The target is an endonuclease of the Uma2 family (restriction endonuclease fold) from Carboxydocella.

Target sequence: MDQQQEKLYTVQDYLDLDEGARVELIGGRFYAMVPAPSRQHQKIIGKLFLNLGNYLTKKGGPCEVYLSPFDVYLSEYDVVQPDLTVICDPAKLSKRGCEGAPDLIIEVVSPSNAAMDYVKKLHLYHQFKVKEYWIVNPQSRKLTRYLLNEDYQYGEPEVYTGGTITFSLFPDLAINLEELFDE

Starting nanobody binder, numbered sequentially along the chain: QVQLQESGGGLVQAGGSLRLSCAASGTIFRYSFRGWYRQAPGKERELVAGIFLLGRTKYADSVKGRFTISRDNAKNTVYLQMNSLKPEDTAVYYCAVPPAGVSIYEVDGAYWGQGTQVTVSS

Predicted starting complex, target first:
Amino acid sequence: MDQQQEKLYTVQDYLDLDEGARVELIGGRFYAMVPAPSRQHQKIIGKLFLNLGNYLTKKGGPCEVYLSPFDVYLSEYDVVQPDLTVICDPAKLSKRGCEGAPDLIIEVVSPSNAAMDYVKKLHLYHQFKVKEYWIVNPQSRKLTRYLLNEDYQYGEPEVYTGGTITFSLFPDLAINLEELFDE
Amino acid sequence: QVQLQESGGGLVQAGGSLRLSCAASGTIFRYSFRGWYRQAPGKERELVAGIFLLGRTKYADSVKGRFTISRDNAKNTVYLQMNSLKPEDTAVYYCAVPPAGVSIYEVDGAYWGQGTQVTVSS
Repeated sequence: MDQQQEKLYTVQDYLDLDEGARVELIGGRFYAMVPAPSRQHQKIIGKLFLNLGNYLTKKGGPCEVYLSPFDVYLSEYDVVQPDLTVICDPAKLSKRGCEGAPDLIIEVVSPSNAAMDYVKKLHLYHQFKVKEYWIVNPQSRKLTRYLLNEDYQYGEPEVYTGGTITFSLFPDLAINLEELFDE
Repeated sequence: QVQLQESGGGLVQAGGSLRLSCAASGTIFRYSFRGWYRQAPGKERELVAGIFLLGRTKYADSVKGRFTISRDNAKNTVYLQMNSLKPEDTAVYYCAVPPAGVSIYEVDGAYWGQGTQVTVSS
């Protein structure tokens, strides 16, 4: 196959952008972020953050949870801002965000951007060995979860349409899907 | 897969200097962290120095002020400049890229080089 002479953008190009640019860098290419999330999107993220934040405060330990916008630098060619990020290795945290793969990433799917989460970001997070990746779809009321196995590969996803789910990272923390999706 | 190749070890008198090199090839070079580790006989491997994607560095307390990590992205190579060497620095030095999802202090599943011996005589 013919080699494309397409220029790849780097982390330095990302850092040189004007303030107010809302983009992610994936595979050396810029992708625009949705300008404003829906009310339901924000409500789901807020519930997840409150549950994780309260749990982590009570439990103590090194894990911290962050909301978008929050830079996660995965490689020279990959910078993302996941909806919700948990990092348990303090060495990865810097003034700019997270340098390296978080332990947990949760993305809440928008109707116009589902291929980003189910295809591009799935591939990216598998490549960089994010331990736990959740794709939350408010329209279908479905949660899809990928977990890194002993061979550092994602296996078959777990798919939930209701009931109670525990975090693999925090086995004593549970969420109820009906409550999560409640209008 | 990544392949890592260390060079620059050897025998040196206390107070001397050595520069170690770690050349990387494969699809995971330029990941967020690359580190130098060492293992003395009968001891566990320990992190000596590391460098993050944006240039931030981390050093073991025992080597701060004496060792400097740097990199050359064009050559996909990481260097460890070791000055004011002490007999206690004697060890096999390894270059590694730990899996992205684990602590830089956890060594399971890391891509390792074969190591280079550094011996510091008194």

All structures and binding outcomes here come from computation, and none has been measured.

Problem 1. How does the starting binder respond to Ser32Gly in CDR1, Phe52Ile in CDR2 and Gly101Lys in CDR3?

Solution. The combination is predicted to impair binding. Originally, Phe52 rests against target Ala91 and Glu99, the Gly101 backbone hydrogen-bonds to target Lys131, and Ser32 only grazes the surface. The mutant cannot be docked reliably, so its contacts are unknown. Losing the ring or placing one lysine near another could each be costly.

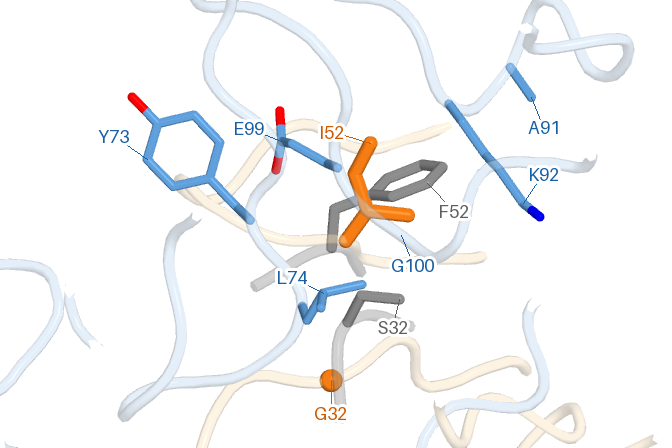
Phe52Ile and Ser32Gly overlaid on the earlier pose near target Ala91, Glu99 and Gly100, with old side chains gray, new ones orange and target residues blue. Only one of the repeated predictions is pictured each time, with dashes for its possible hydrogen bonds; the discussion ignores those that don't recur across predictions.

Problem 2. What happens when the starting binder takes Tyr31Asp, Leu54Lys and Ile104Phe, one in each CDR?

Solution. This design is predicted to bind worse. Tyr31 originally meets target Phe128 and hydrogen-bonds to the Gln127 backbone. Leu54 lies against target Tyr73 and Glu99, while Ile104 contacts target Ala91 and bonds through its backbone to Asp89. Two packing side chains become charged and a third grows, but with no dependable pose the cause stays open.

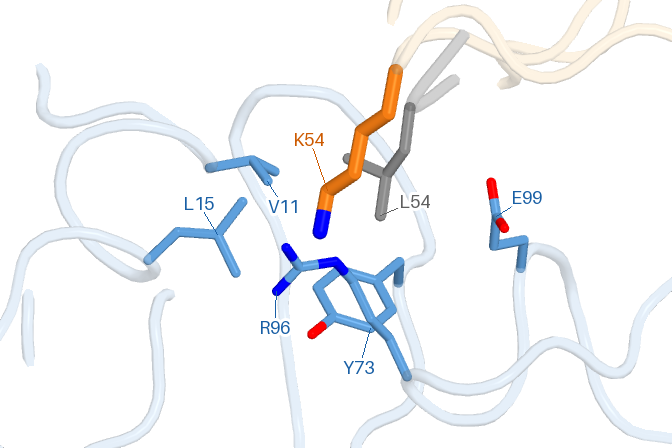
Leu54Lys overlaid on the earlier pose near target Tyr73, Arg96 and Glu99.

Problem 3. What is the effect of Leu53Phe alone in the starting binder's CDR2?

Solution. The predicted effect is negative. Leu53 fits against target Ser75 and Glu76, where a strand runs into a loop, and the mutant's placement is uncertain. Both side chains are hydrophobic, which suggests that this spot is sensitive to size or shape.

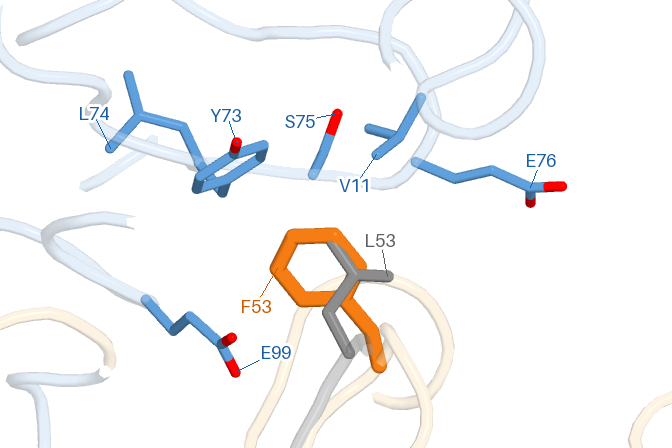
Leu53Phe near target Ser75 and Glu76.

Problem 4. How does the starting binder fare with only Phe52Ile?

Solution. The mutation is computed to be unfavorable, so it can do harm without its partners from design 1. No reliable complex emerges. A shorter, branched side chain probably cannot cover target Ala91 and Glu99 as the flat ring does.

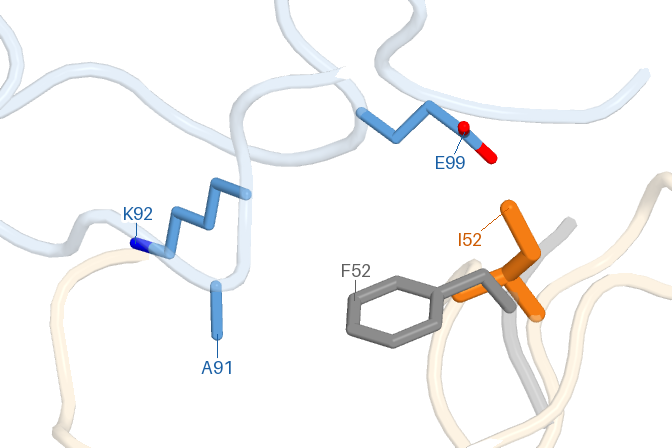
Phe52Ile overlaid on the earlier pose near target Ala91, Lys92 and Glu99.

Problem 5. What follows from Arg30His in CDR1 and Arg56Asn in CDR2 of the starting binder?

Solution. Predicted binding is worse. Arg30 originally forms a salt bridge with target Glu76. Arg56 forms another with target Glu99, touches Ser94 and hydrogen-bonds to the Ala91 backbone. The shorter, largely neutral replacements presumably cannot keep those bridges, although the mutant's pose is too uncertain to show this.

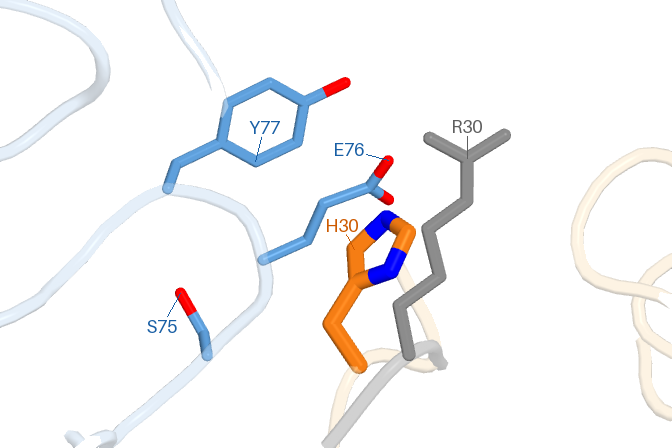
Arg30His near target Ser75, Glu76 and Tyr77.

Problem 6. What do Phe29Ser and Ser32Tyr do to the starting binder's CDR1 contacts and predicted binding?

Solution. The pair is predicted to improve binding greatly and is carried forward as the best design so far. Phe29 has no stable contact, whereas Ser29 nestles against target Glu76 and Tyr77 and makes a main-chain hydrogen bond with Glu76. Tyr32 lies on target Lys92, Glu99 and Gly100, filling space that serine hardly reaches.

CDR3 gains too: binder Ala100 meets target Gly100 and Ala101, and binder Gly101 bonds backbone to backbone with target Phe128. Less bulk at 29 and more at 32 may seat the binder more closely, though their shares cannot be separated.

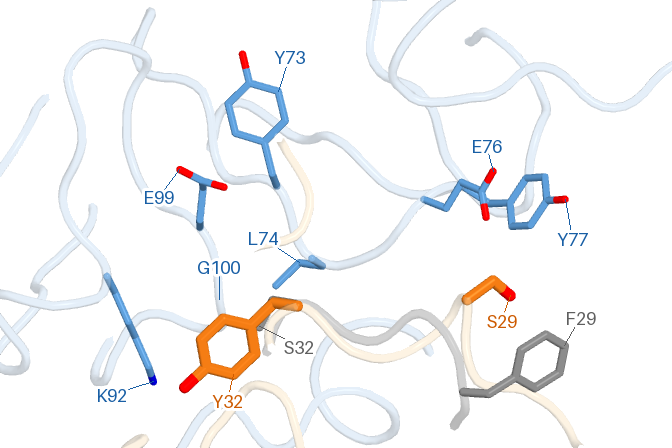
Phe29Ser and Ser32Tyr near target Glu76, Tyr77, Lys92, Glu99 and Gly100.

Problem 7. How does the best design so far respond to Leu53Lys in CDR2?

Solution. It is predicted to bind much worse, and its position on the target becomes uncertain. Leu53 sits against target Ser75 and Glu76, so a positive charge might seem suitable. With phenylalanine also unfavorable, the likelier reading is that leucine's particular fit matters more than the nearby acid.

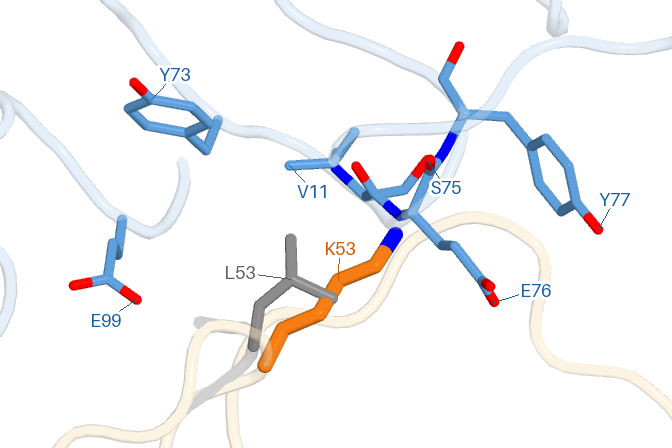
Leu53Lys overlaid on the earlier pose near target Ser75, Glu76 and Glu99.

Problem 8. What comes of adding Tyr32Asn, Phe52Val and Pro99Tyr, spanning all three CDRs, to the best design so far?

Solution. The set is computed to be strongly unfavorable. Binder Tyr32 and Phe52 both press on target Glu99, and shrinking them plausibly uncovers that patch. Pro99, which only brushes target Lys129, becomes much bulkier. Without a trustworthy pose, no single mutation can be blamed.

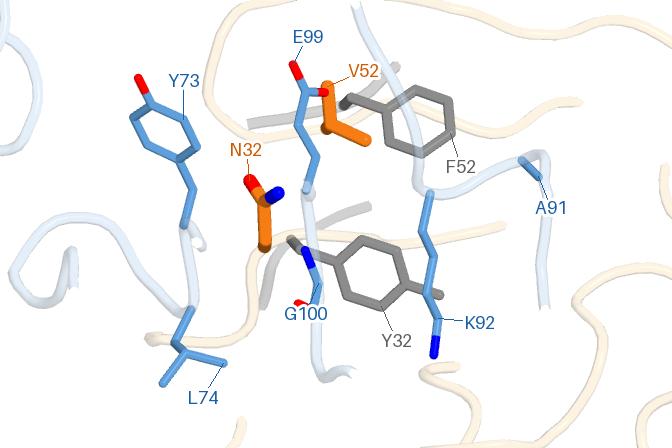
Tyr32Asn and Phe52Val near target Ala91, Lys92, Glu99 and Gly100.

Problem 9. What is the effect of Phe52Lys in CDR2 with Ala100Gln in CDR3 of the best design so far?

Solution. The predicted effect is strongly negative, with no convincing docked arrangement. Binder Ala100 tucks against target Gly100, Ala101 and Phe128, its backbone bonding to Lys92 and Ala101. Glutamine may be too large for so close an approach, and lysine gives up the Phe52 ring on target Ala91 and Glu99.

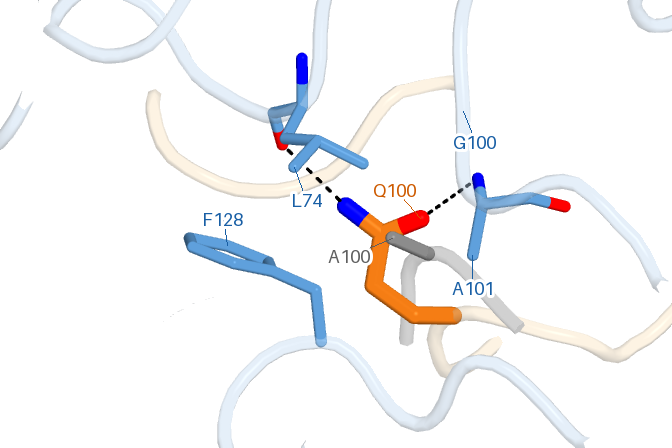
Ala100Gln near target Leu74, Gly100, Ala101 and Phe128.

Problem 10. How does the best design so far fare with Tyr32His, Phe52Asn and Pro99Asp?

Solution. These mutations are predicted to impair binding severely. The two binder rings on target Glu99 give way to smaller polar groups, which may cover it poorly. The complex is not resolved well enough to show what Asp99 does near target Lys129.

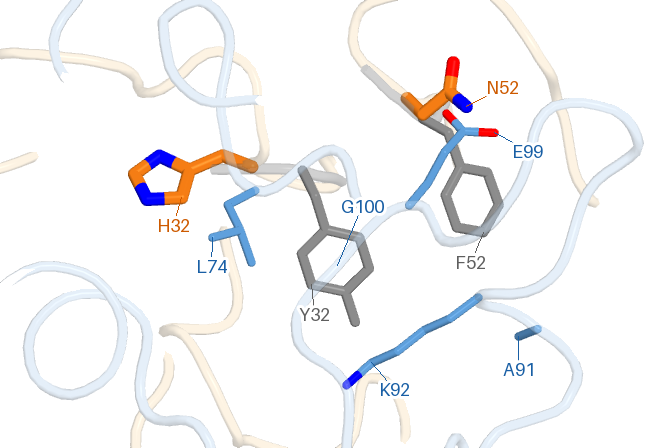
Tyr32His and Phe52Asn overlaid on the earlier pose near target Ala91, Lys92 and Glu99.

Problem 11. What does Pro99Asp alone do in CDR3 of the best design so far?

Solution. It is predicted to improve binding and is kept. Where proline makes only glancing contact, Asp99 lies against target Lys129 and forms a salt bridge, the likely source of the gain. Binder Arg30 also acquires a hydrogen bond to the target Gln127 backbone. The loss in design 10 therefore probably stems from the mutations at 32 and 52.

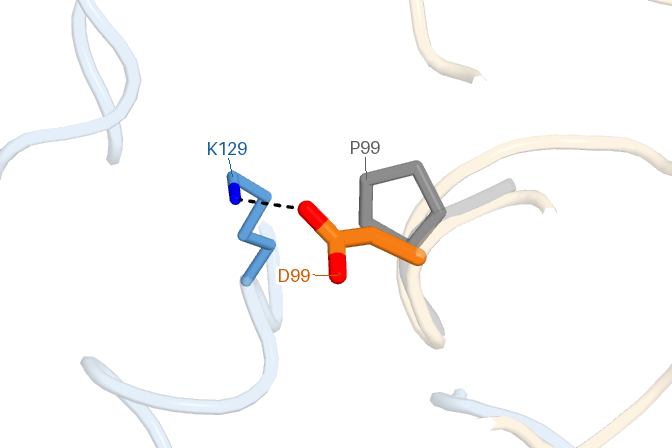
Pro99Asp beside target Lys129.

Problem 12. With Asp99 in place, what follows from Tyr31Phe and Tyr32Ser in CDR1?

Solution. This design is predicted to bind far worse. Binder position 31 has no lasting contact here with either ring. Ser32 only skims target Glu99 and Gly100, giving up tyrosine's packing on them and on Lys92. Binder Ser29, Arg30 and Leu54 also lose their contacts with target Tyr77, Gln127 and Arg96, respectively. Removing Tyr32 is the likelier cause, though it is not tested alone.

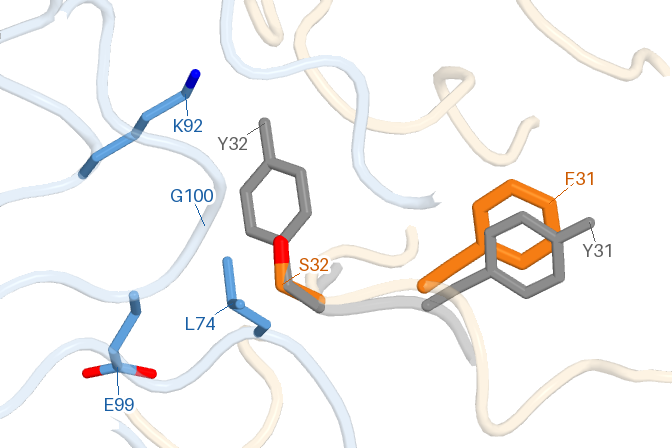
Tyr31Phe and Tyr32Ser, with target Leu74, Lys92, Glu99 and Gly100.

Problem 13. What is the effect of Arg34Lys in CDR1 of the best design so far?

Solution. The mutation is computed to be unfavorable, although neither side chain holds a contact with the target. Binder Leu53 gains packing on target Tyr73 and a backbone hydrogen bond to Glu99, while binder Ser29 loses target Tyr77 and Arg30 loses its bond to target Gln127. The effect seems indirect, and the contacts do not clearly explain it.

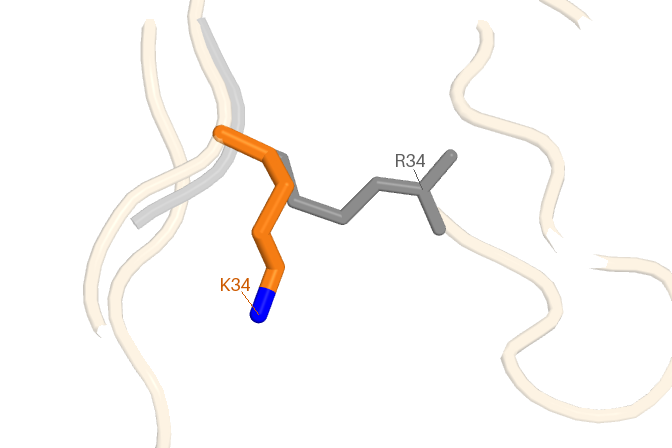
Arg34Lys, with no target residue near enough to be drawn.

Problem 14. How does the best design so far respond to Leu54Asn in CDR2 and Ile104Glu in CDR3?

Solution. Predicted binding falls sharply, and no dependable pose remains. Leu54 spans target Tyr73, Arg96 and Glu99, with a backbone hydrogen bond to Glu99, and Ile104 covers target Ala91. Polar replacements probably suit these packing roles poorly, though either mutation could dominate.

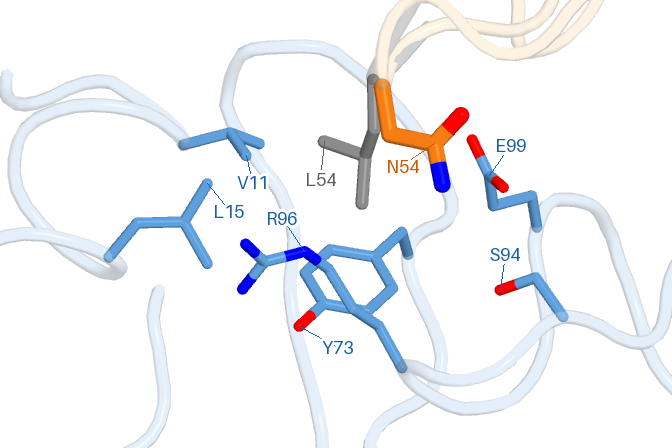
Leu54Asn overlaid on the earlier pose near target Tyr73, Arg96 and Glu99.

Problem 15. What happens when Arg30Tyr, Arg56Trp and Tyr105Glu enter the best design so far?

Solution. The predicted effect is strongly negative. Binder Arg30 bonds to the target Gln127 backbone, Arg56 bridges to target Glu99 and bonds to Ala91, and Tyr105 scarcely reaches target Ala91. Tryptophan cannot form a salt bridge, and the new glutamate adds charge near an acidic region. These are only possible causes, since the mutant cannot be placed reliably.

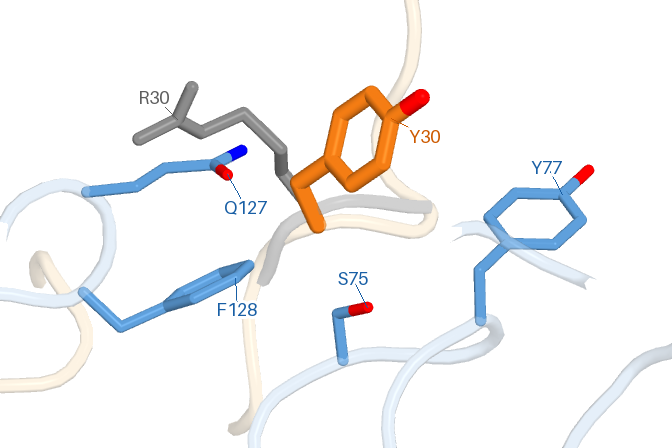
Arg30Tyr near target Tyr77, Gln127 and Phe128.

Problem 16. What do Ser29Asp in CDR1 and Leu53His in CDR2 do to the best design so far?

Solution. Together they are predicted to impair binding greatly, leaving the pose in doubt. Binder Ser29 and Leu53 both contact target Glu76. Aspartate could repel that acid, and histidine may fail to match leucine's fit, as proposed for phenylalanine and lysine.

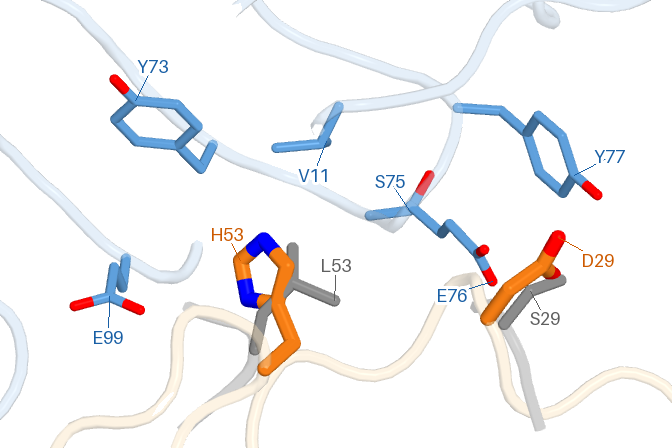
Ser29Asp and Leu53His overlaid on the earlier pose near target Ser75, Glu76 and Tyr77.

Problem 17. How does the best design so far fare with Pro98Val, Val102Ile and Val107Leu in CDR3?

Solution. It is predicted to bind better, and all three mutations are carried forward. Val102 only grazes target Lys92, whereas Ile102 settles against target Tyr152. Binder Ala100 adds target Leu74, while Phe52 loses target Ala91. The new hydrophobic contacts may explain the gain. Positions 98 and 107 have no persistent contact before or after, but could help by reshaping the loop.

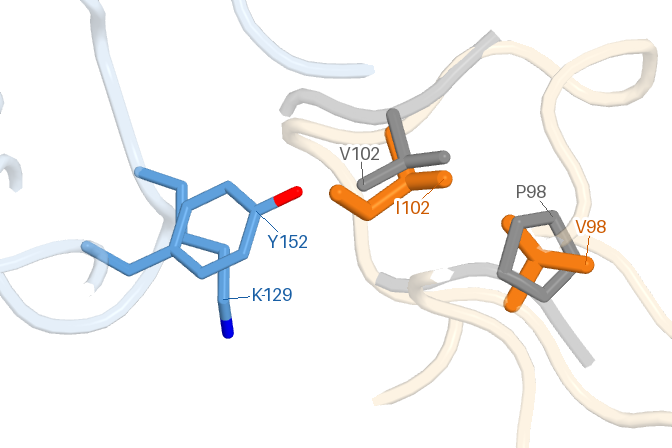
Val102Ile and Pro98Val, with target Lys129 and Tyr152.

Problem 18. What follows from adding Arg34Lys in CDR1 and Gly109Lys in CDR3 to the best design so far?

Solution. Predicted binding is essentially unchanged, and the pair is not kept. Lys34 stays off the target, while Lys109 gains a contact with target Tyr152. Binder Phe52 regains target Ala91 and Leu53 adds a backbone bond to target Glu99, but binder Ala100 and Ile104 lose target Leu74 and Ala91, respectively. Gains and losses may simply cancel.

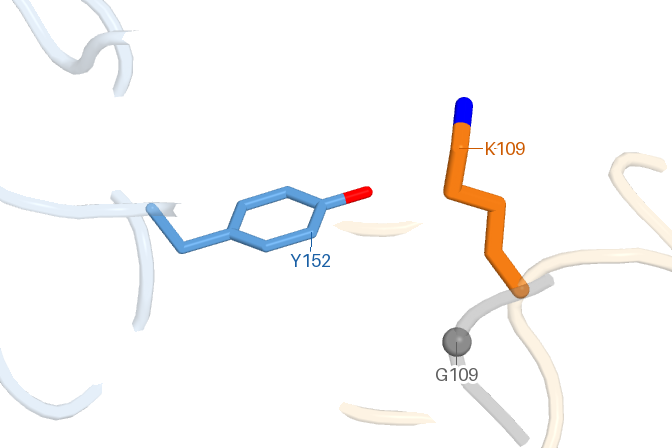
Gly109Lys beside target Tyr152.

The best design overall is design 17, which carries Phe29Ser, Ser32Tyr, Pro98Val, Pro99Asp, Val102Ile and Val107Leu. Its interface is modelled with confidence, and it is predicted to bind far better than the starting nanobody.

Final sequence: QVQLQESGGGLVQAGGSLRLSCAASGTISRYYFRGWYRQAPGKERELVAGIFLLGRTKYADSVKGRFTISRDNAKNTVYLQMNSLKPEDTAVYYCAVVDAGISIYELDGAYWGQGTQVTVSS

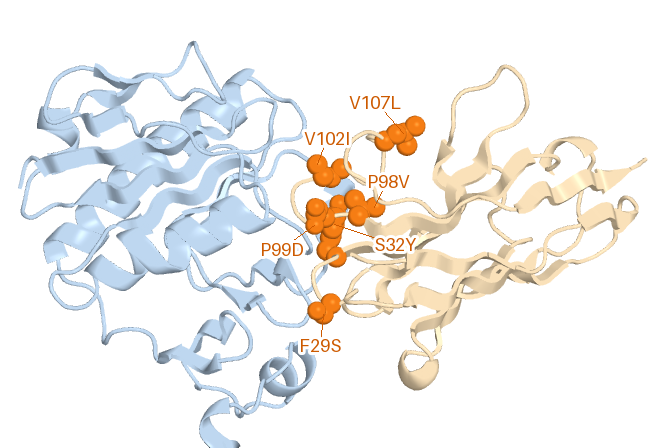
The whole final complex, with the target pale blue, the binder pale orange and side chains that differ from the start as orange spheres.

The predictions favor a binder that surrounds target Glu99, using aromatic rings at binder positions 32 and 52, leucine at 54 and a salt-bridging arginine at 56. Along target Ser75 to Tyr77, they favor leucine at binder position 53 and a small, neutral serine at 29. Binder Arg30 bonds to the target Gln127 backbone, although it also sits near the like charge of Lys129.

In CDR3, the predictions favor aspartate at 99 to pair with target Lys129, small residues at 100 and 101 that let the backbone bond to the target, and isoleucines at 102 and 104 against target Tyr152 and Ala91.

They disfavor shrinking the two rings, replacing Leu53 with a ring or a charge, making the packing residues polar, enlarging Ala100 and removing the arginines. Single mutations support the preferences at binder positions 52, 53 and 99, while the rest are inferred from contacts and combined mutations.